Scientist: The target is a DUF2508 domain-containing protein from Bacillota, possibly just one domain of it: MDEKVAFPAIIEELITNAKGNTQAFRSAIDKDDKLFLSGKQLAYYEVLLTIHNRLVSADEELKDYGLDICLEKEIL

The starting binder is a nanobody: QVQLVESGGGPVEAGGSLRLSCAASGRNVDDLNVAWFRQAPGKEREFLSVLLRIFGLLSIADSVKGRFTMSRDPAKITVYLQMNGLKPEDTAVYYCAAVDELYIVGVLDPDEYDDWGQGTQVTVSS

Predicted structure:
């Protein structure tokens, strides 16, 4: 699979799944479930932030990867 | 429940610096999510940054990027907002807020914070 096609598609899928997890958190009533989902969201955030920072360090265009967004506003 | 007291606001010339303080009444601030917000006249409260119990510093305001930094004092009863390169558009009431919660979801939302300070006015003259 071509990295130029696969990598942006992987990032898009991670963002989609992170947004789904935000909605699951907001819908959960049980405090233990909310805590678990918030921990999962922290993992999504750290992974996506790592990818973002590495692309910036490599002088990549974030828009080519769908990361010309504010992650905090999109998924927290 | 914790009581929060902001201080360090006041008038400052453009390009100047201020350090705001938020003292938690006897609480260890490492046990709280503590955030700074600001509110300019006629506007909604704007999230600036938060020190999260588990993650650490999170800051998103592009207009303050590289100019504002949060930290804790070593005694862990006070958080600071260091504000450099101040501009007239930074004129606002600055609030600290806290919640005894582990969540990262919702931390940009003022409604997710249980305790608020009274606010401290920052006025930046040109």
């Amino acid at each position: 699979m071509d990295e130029k096609v696969a990598f942006p598609a992987i990032i898009e899928e991670l963002i989609t799944n992170a947004k789904g997890n935000t909605q699951a958190f907001r819908s959960a009533i049980d405090k233990d479930d909310k805590l678990f989902l918030s921990g999962k969201q922290l993992a999504y955030y750290e992974v996506l932030l790592t990818i973002h920072n590495r692309l910036v360090s490599a002088d990549e265009e974030l828009k080519d990867y769908g990361l010309d967004i504010c992650l905090e506003k999109e998924i927290l | 429940q914790v009581q929060l007291v902001e201080s360090g606001g006041g008038p400052v010339e453009a390009g100047g610096s201020l350090r705001l303080s938020c003292a938690a009444s006897g609480r260890n601030v490492d046990d709280l999510n503590v955030a700074w917000f600001r509110q300019a006249p006629g506007k909604e409260r704007e999230f600036l940054s938060v020190l999260l119990r588990i993650f650490g510093l999170l800051s998103i305001a592009d207009s303050v990027k590289g100019r504002f930094t949060m930290s804790r004092d070593p005694a862990k009863i006070t958080v600071y907002l260091q504000m450099n390169g101040l501009k007239p558009e930074d004129t606002a009431v600055y609030y600290c807020a806290a919640v005894d919660e582990l969540y990262i979801v919702g931390v940009l939302d003022p409604d997710e914070y249980d305790d608020w300070g009274q606010g401290t006015q920052v006025t930046v003259s040109s």

Numbering each chain sequentially, with no antibody scheme, how does it sit?

Colleague: Against a mostly helical surface. In CDR3, Y103 rests on target F25, K34, L35 and S38, while I104 contacts target L42 and L76 and hydrogen-bonds through its backbone to S38. Binder V105 meets target F25 and Q41, L102 meets L35, L108 meets E72 and K73, and E101 forms a salt bridge with K31. In CDR2, F55 covers target L42, Y45 and E46, and L58 touches target Y45 and E72. Framework I60 leans on target K73. All structures and outcomes here are computed, not measured, and may be mistaken.

Scientist: Suppose I54W+E101H+L108W were introduced. What would happen to binding?

Colleague: It would likely improve greatly. W108 keeps the contact with target K73, reaches L76 and hydrogen-bonds to the backbone of E72 and L76, which a leucine side chain cannot do. W54 rests on target L35, whereas isoleucine only grazes L42. H101 loses the bridge to target K31, and binder L102 leaves L35, but binder I104 gains target Q41 and E112 pairs with target R26. No substitution can take sole credit. This candidate becomes the template, the best design so far, on which further substitutions are made.

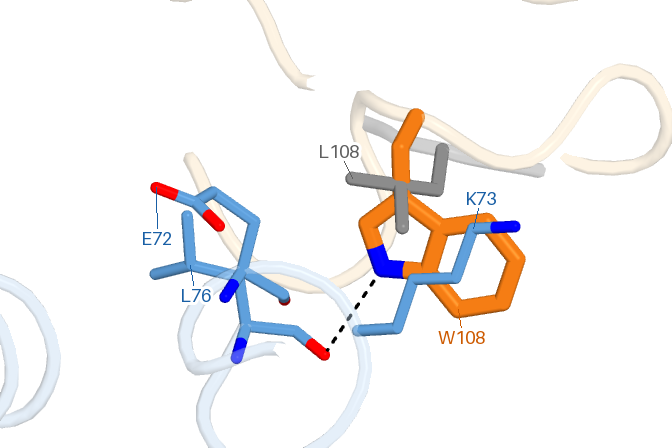
L108W beside target E72, K73 and L76, with the old side chain gray, the new one orange and target residues blue. Each close-up shows one of several predicted models, with close polar atoms joined by dashes; the text follows the consensus of the predictions, so the two can differ.

Scientist: How would Y103L+I104N+W108E change engagement with the target?

Colleague: It is predicted to weaken sharply, leaving no reliable pose. The rings against target F25 and K73 both go, and a polar asparagine replaces the isoleucine on target L42 and L76. Lost hydrophobic contact is a plausible cause.

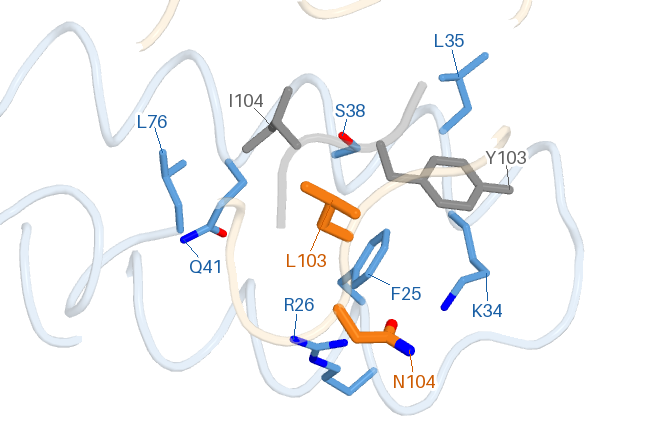
I104N and Y103L, overlaid on the template's pose, near target F25, L35, S38 and L76.

Scientist: If W108R were the only difference from the template, would binding remain the same?

Colleague: No, it would likely fall steeply, and the binder cannot be placed with confidence. Arginine lacks the broad ring that lies on target K73 and L76, and its positive charge may repel that lysine.

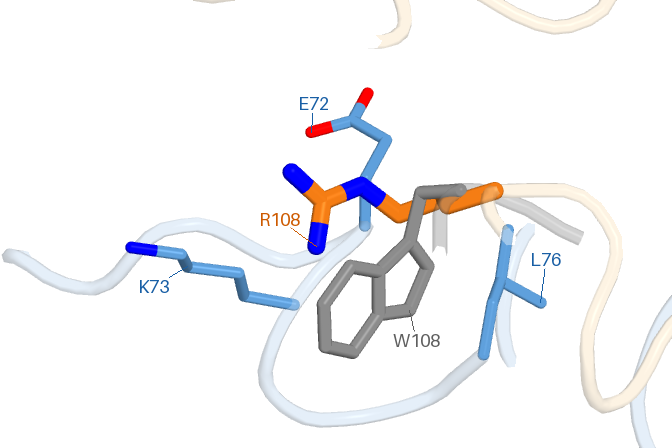
W108R beside target E72, K73 and L76.

Scientist: How does W54G+V105G+W108R change affinity?

Colleague: It probably lowers it greatly, with no dependable pose. The glycines remove the side chains touching target L35, F25 and Q41. Since W108R is so damaging alone, their own cost is unknown.

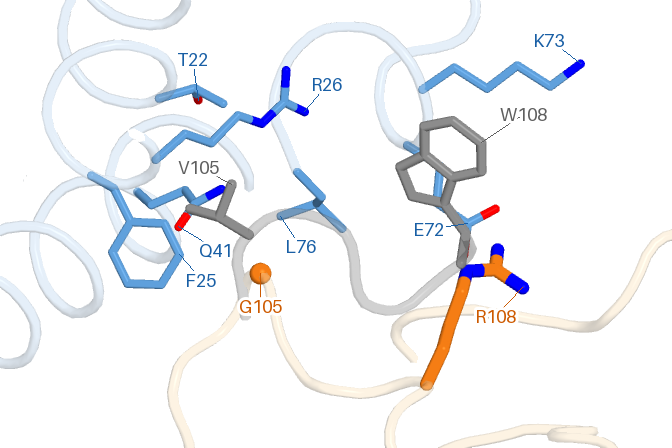
V105G and W108R with target F25, Q41, E72, K73 and L76.

Scientist: Suppose I104M were introduced. What would happen to binding?

Colleague: It would probably weaken severely, and the binder's placement becomes uncertain. Isoleucine fits against target Q41, L42 and L76 while its backbone bonds to S38. Methionine is also hydrophobic, but longer and unbranched, which suggests that shape matters here.

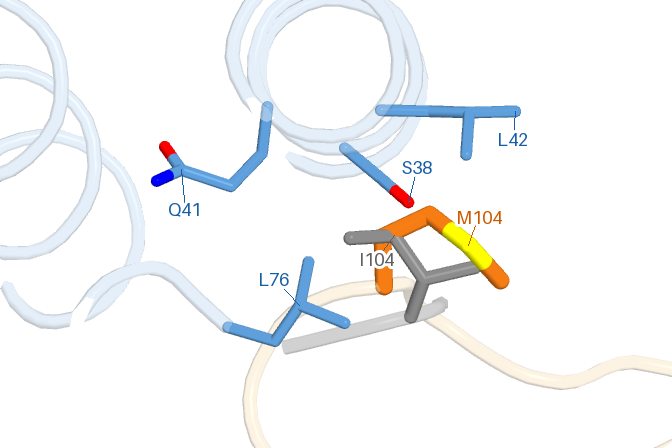
I104M among target S38, Q41, L42 and L76.

Scientist: How would W108E change engagement?

Colleague: Predicted engagement is far weaker, without a convincing pose. Glutamate could in principle pair with target K73, but it gives up the ring against L76 and would bring negative charge near target E72.

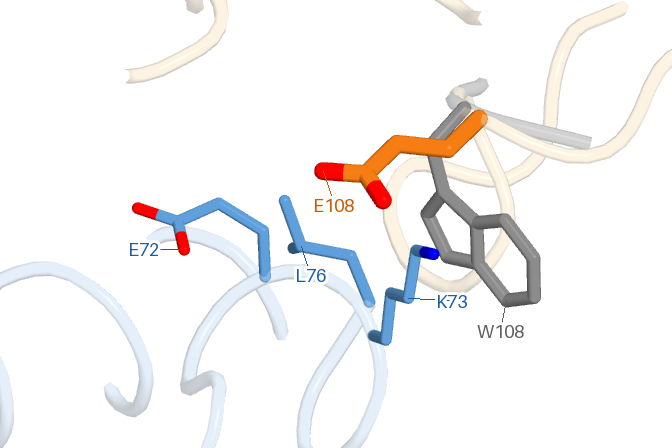
W108E, overlaid on the template's pose, beside target E72, K73 and L76.

Scientist: With L58T+I104G+G106L as the only differences, would binding stay the same?

Colleague: No, a large drop is expected, and no clear pose emerges. Threonine shortens the side chain on target Y45, E72 and L76, and glycine empties the spot against L42. Leucine adds bulk where binder G106 just brushes target R26 and L76. Any of these could contribute.

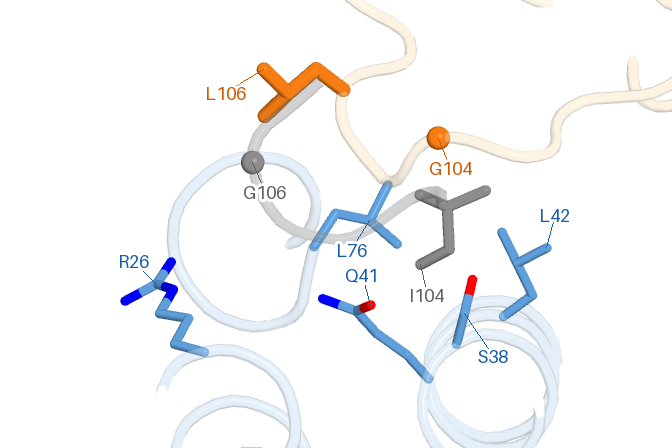
I104G and G106L near target R26, S38, Q41, L42 and L76.

Scientist: What does F55G+L102K+G106R do to affinity?

Colleague: It probably lowers it drastically, leaving the pose unresolved. The ring covering target L42, Y45 and E46 disappears. Positive charges also enter two positions with little contact, one near target R26, where repulsion is possible. The effects cannot be separated.

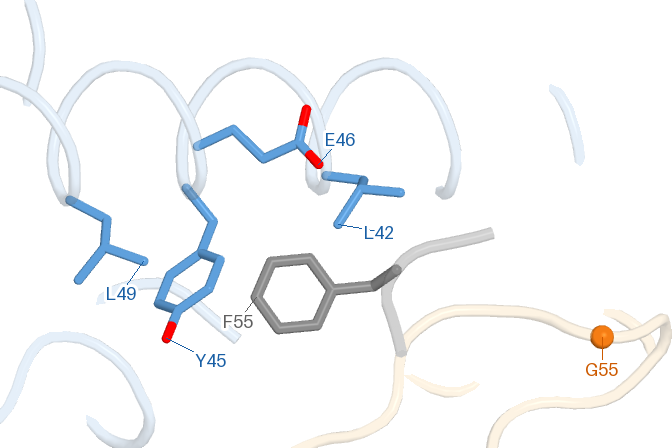
F55G, overlaid on the template's pose, with target L42, Y45, E46 and L49.

Scientist: Suppose the binder carried I104V. What would happen?

Colleague: Binding would likely improve. Valine keeps the backbone hydrogen bond to target S38 and the contacts with L42 and L76, losing only Q41. It branches like isoleucine but is one carbon smaller, so it may fit more easily, though the contacts alone do not explain the gain. This candidate becomes the template.

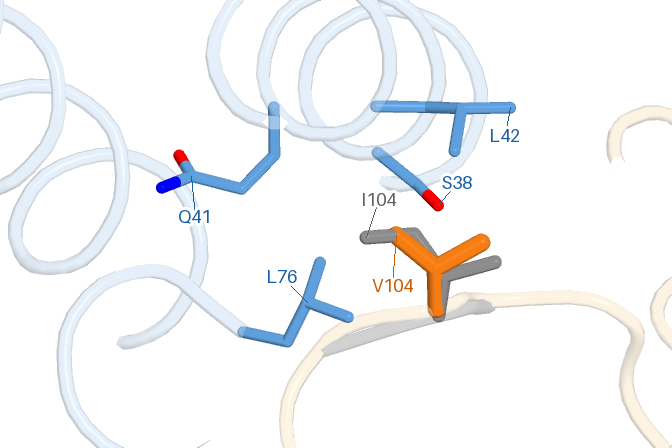
I104V among target S38, Q41, L42 and L76.

Scientist: How would V104T+V105M+W108R change engagement?

Colleague: It is expected to weaken greatly, with no trustworthy pose. Threonine would put a hydroxyl against target L42 and L76, and methionine needs more room by target F25 and Q41. W108R might account for the loss without either.

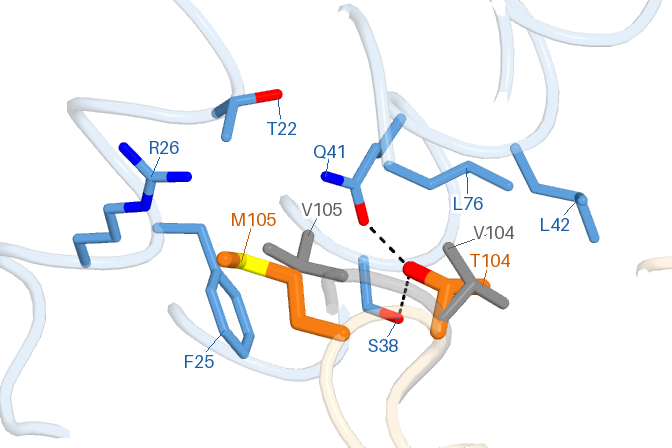
V105M and V104T near target F25, S38, Q41, L42 and L76.

Scientist: If W108E were the only difference from this newer template, would binding remain the same?

Colleague: No, predicted binding again drops steeply and the pose is uncertain. Valine at binder position 104 apparently cannot make up for losing tryptophan's packing and hydrogen bonds around target E72, K73 and L76.

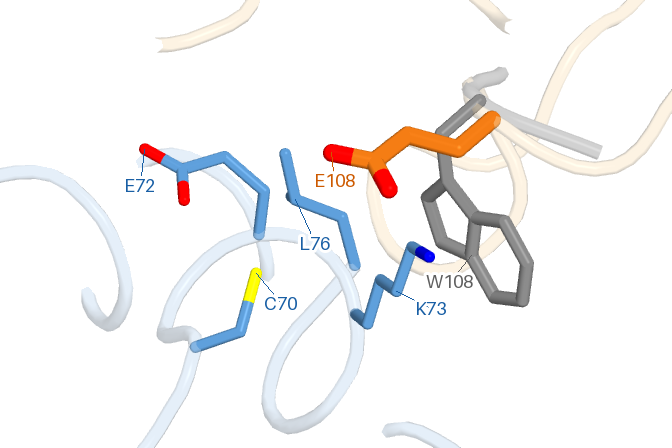
W108E, overlaid on the template's pose, near target C70, E72, K73 and L76.

Scientist: How does Y103F change affinity?

Colleague: It probably leaves it about unchanged. Phenylalanine meets the same target residues, F25, K34, L35 and S38, so the ring seems to do the work and the hydroxyl looks dispensable. The template keeps tyrosine.

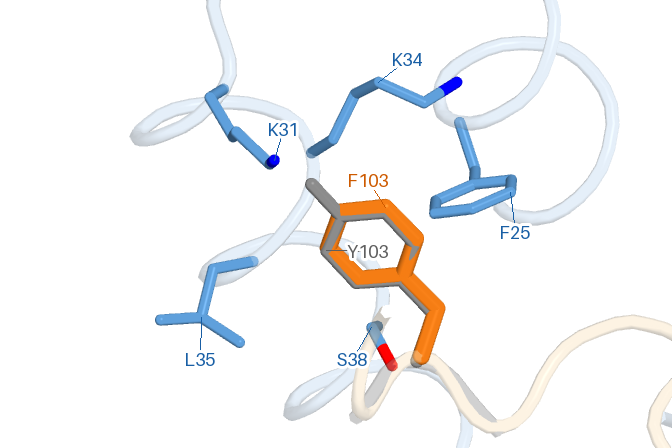
Y103F with target F25, K34, L35 and S38.

Scientist: Suppose F55I were introduced. What would happen to binding?

Colleague: It would probably weaken. In this template, phenylalanine spans target L42, Y45, E46 and L49, while isoleucine retains only L42. A smaller branched side chain apparently cannot cover that much of the helix.

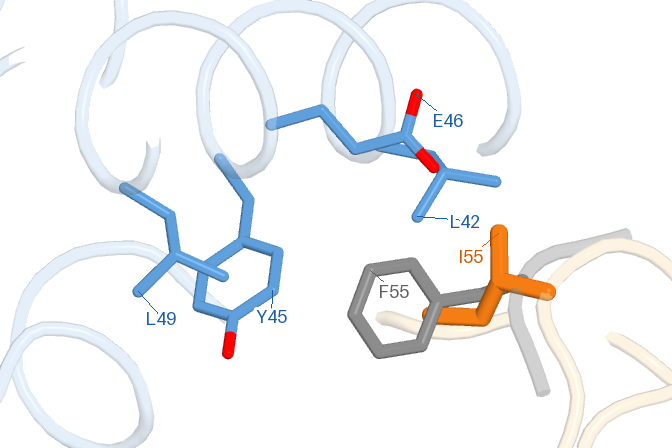
F55I beside target L42, Y45, E46 and L49.

Scientist: How would Y103R change engagement?

Colleague: Modelled engagement is much weaker, with no settled placement. A flexible, charged side chain replaces the ring against target F25 and L35, and probably sits poorly beside the positive target K34.

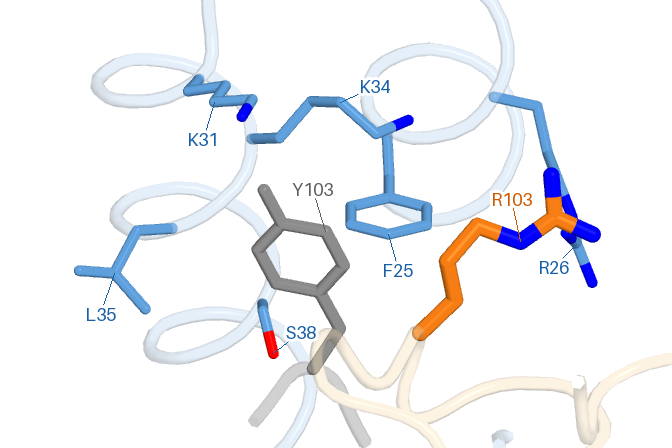
Y103R, overlaid on the template's pose, near target F25, K34, L35 and S38.

Scientist: Would binding remain the same with only S59T+Y103H+V105M?

Colleague: No, it would likely decrease greatly, and the pose is unreliable. Binder S59 only skims target E72, whereas Y103 and V105 both lie on target F25. A smaller, more polar ring and a longer side chain could disturb that patch, but neither is isolated here.

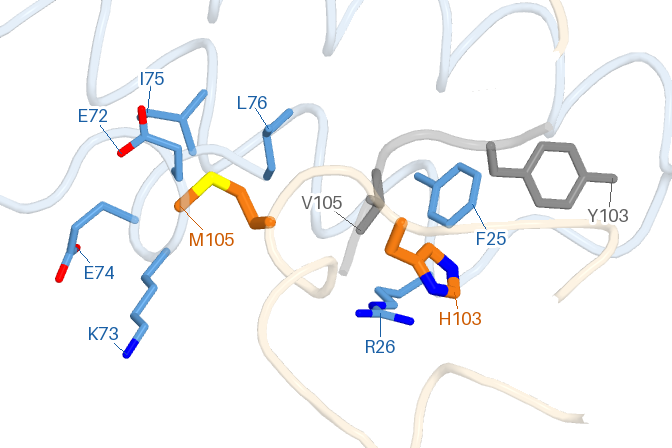
Y103H and V105M, overlaid on the template's pose, with target F25, R26 and E72 through L76.

Scientist: How does Y103F+G106S+W108S change affinity?

Colleague: It probably lowers it sharply, with no well-defined pose. Y103F is tolerated alone, which points toward the serines. One cannot cover target K73 and L76 as tryptophan does, and the other may restrict the loop where glycine passes target R26.

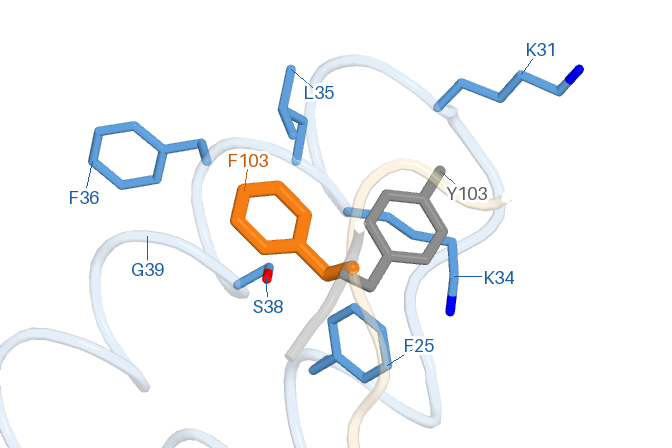
Y103F, overlaid on the template's pose, with target F25, K34, L35 and S38.

Scientist: Suppose F55P+L102V+Y103D were introduced. What would happen?

Colleague: Binding would probably be far weaker, and the binder has no convincing placement. Binder L102 hardly contacts the target, so the likelier causes are the lost rings against target L42 and F25, with aspartate bringing charge to a partly hydrophobic patch.

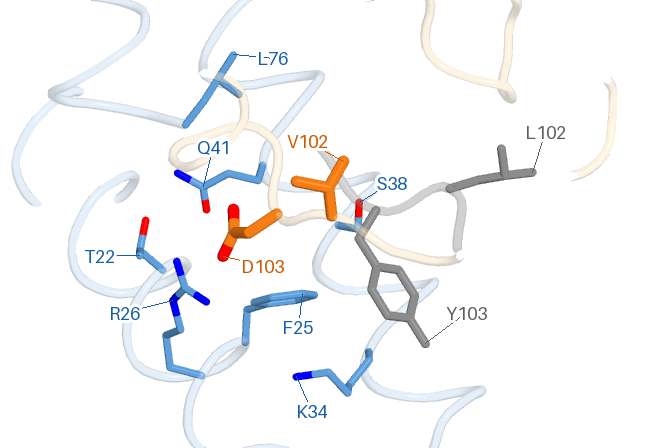
Y103D and L102V, overlaid on the template's pose, near target F25, K34, S38 and Q41.

Scientist: How would F55V+W108V+E112D change engagement?

Colleague: It is predicted to weaken, though a pose persists. V55 holds only target L42. V108 touches target E72 and K73 but loses the hydrogen bonds and L76, which binder L58 also leaves. The shorter D112 no longer pairs with target R26. The cost cannot be apportioned, but binder position 108 seems to tolerate a small hydrophobic residue better than a charged one.

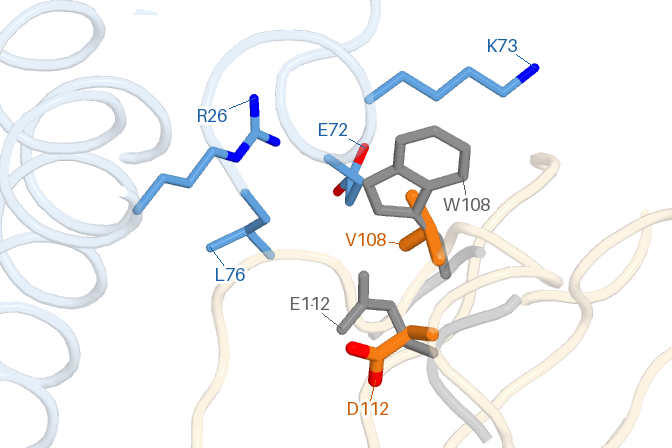
W108V and E112D with target R26, E72, K73 and L76.

Scientist: If L102Q were the only difference, would binding remain the same?

Colleague: Yes, it is expected to stay about level. Leucine and glutamine both merely graze target S38, so there is presumably little to gain or lose. The template keeps leucine.

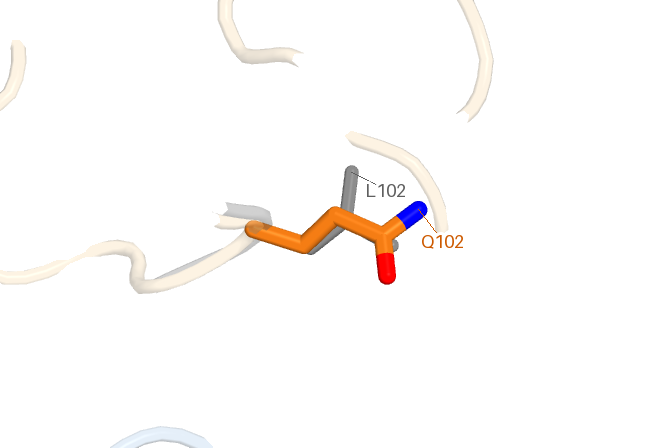
L102Q, with no target residue close enough to be drawn.

Scientist: Which design comes out best overall?

Colleague: The one carrying I54W+E101H+I104V+L108W, with a confidently modelled interface and far better predicted binding than the start: QVQLVESGGGPVEAGGSLRLSCAASGRNVDDLNVAWFRQAPGKEREFLSVLLRWFGLLSIADSVKGRFTMSRDPAKITVYLQMNGLKPEDTAVYYCAAVDHLYVVGVWDPDEYDDWGQGTQVTVSS

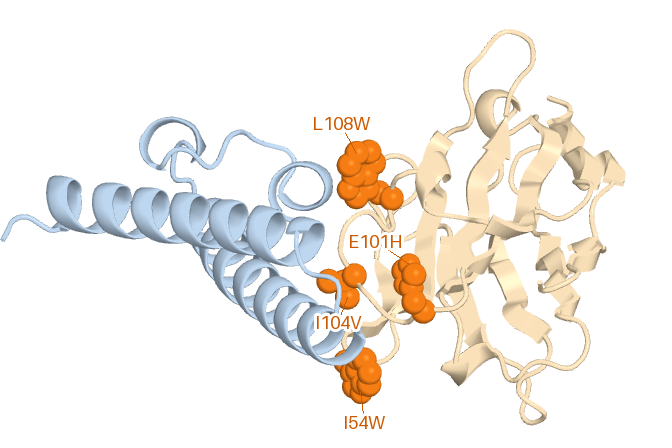
The final complex, with the target pale blue, the binder pale orange and side chains that differ from the start as orange spheres.

Scientist: So what does this target want from a binder?

Colleague: The predictions favor aromatic rings around a compact hydrophobic centre. On the binder, that means phenylalanine at 55 across target L42, Y45, E46 and L49, tyrosine or phenylalanine at 103 against target F25 and L35, and tryptophan at 108, lying on target K73 and L76 and bonding to the nearby backbone. Position 104 favors a small, branched hydrophobic residue, valine over isoleucine, with its backbone bonded to target S38.

Binder W54, L58, I60 and V105 add packing, and E112 bridges to target R26, though none is tested alone. Position 102 accepts glutamine as readily as leucine. The predictions argue against charge at 103 or 108, methionine at 104, and trading the ring at 55 for a smaller side chain.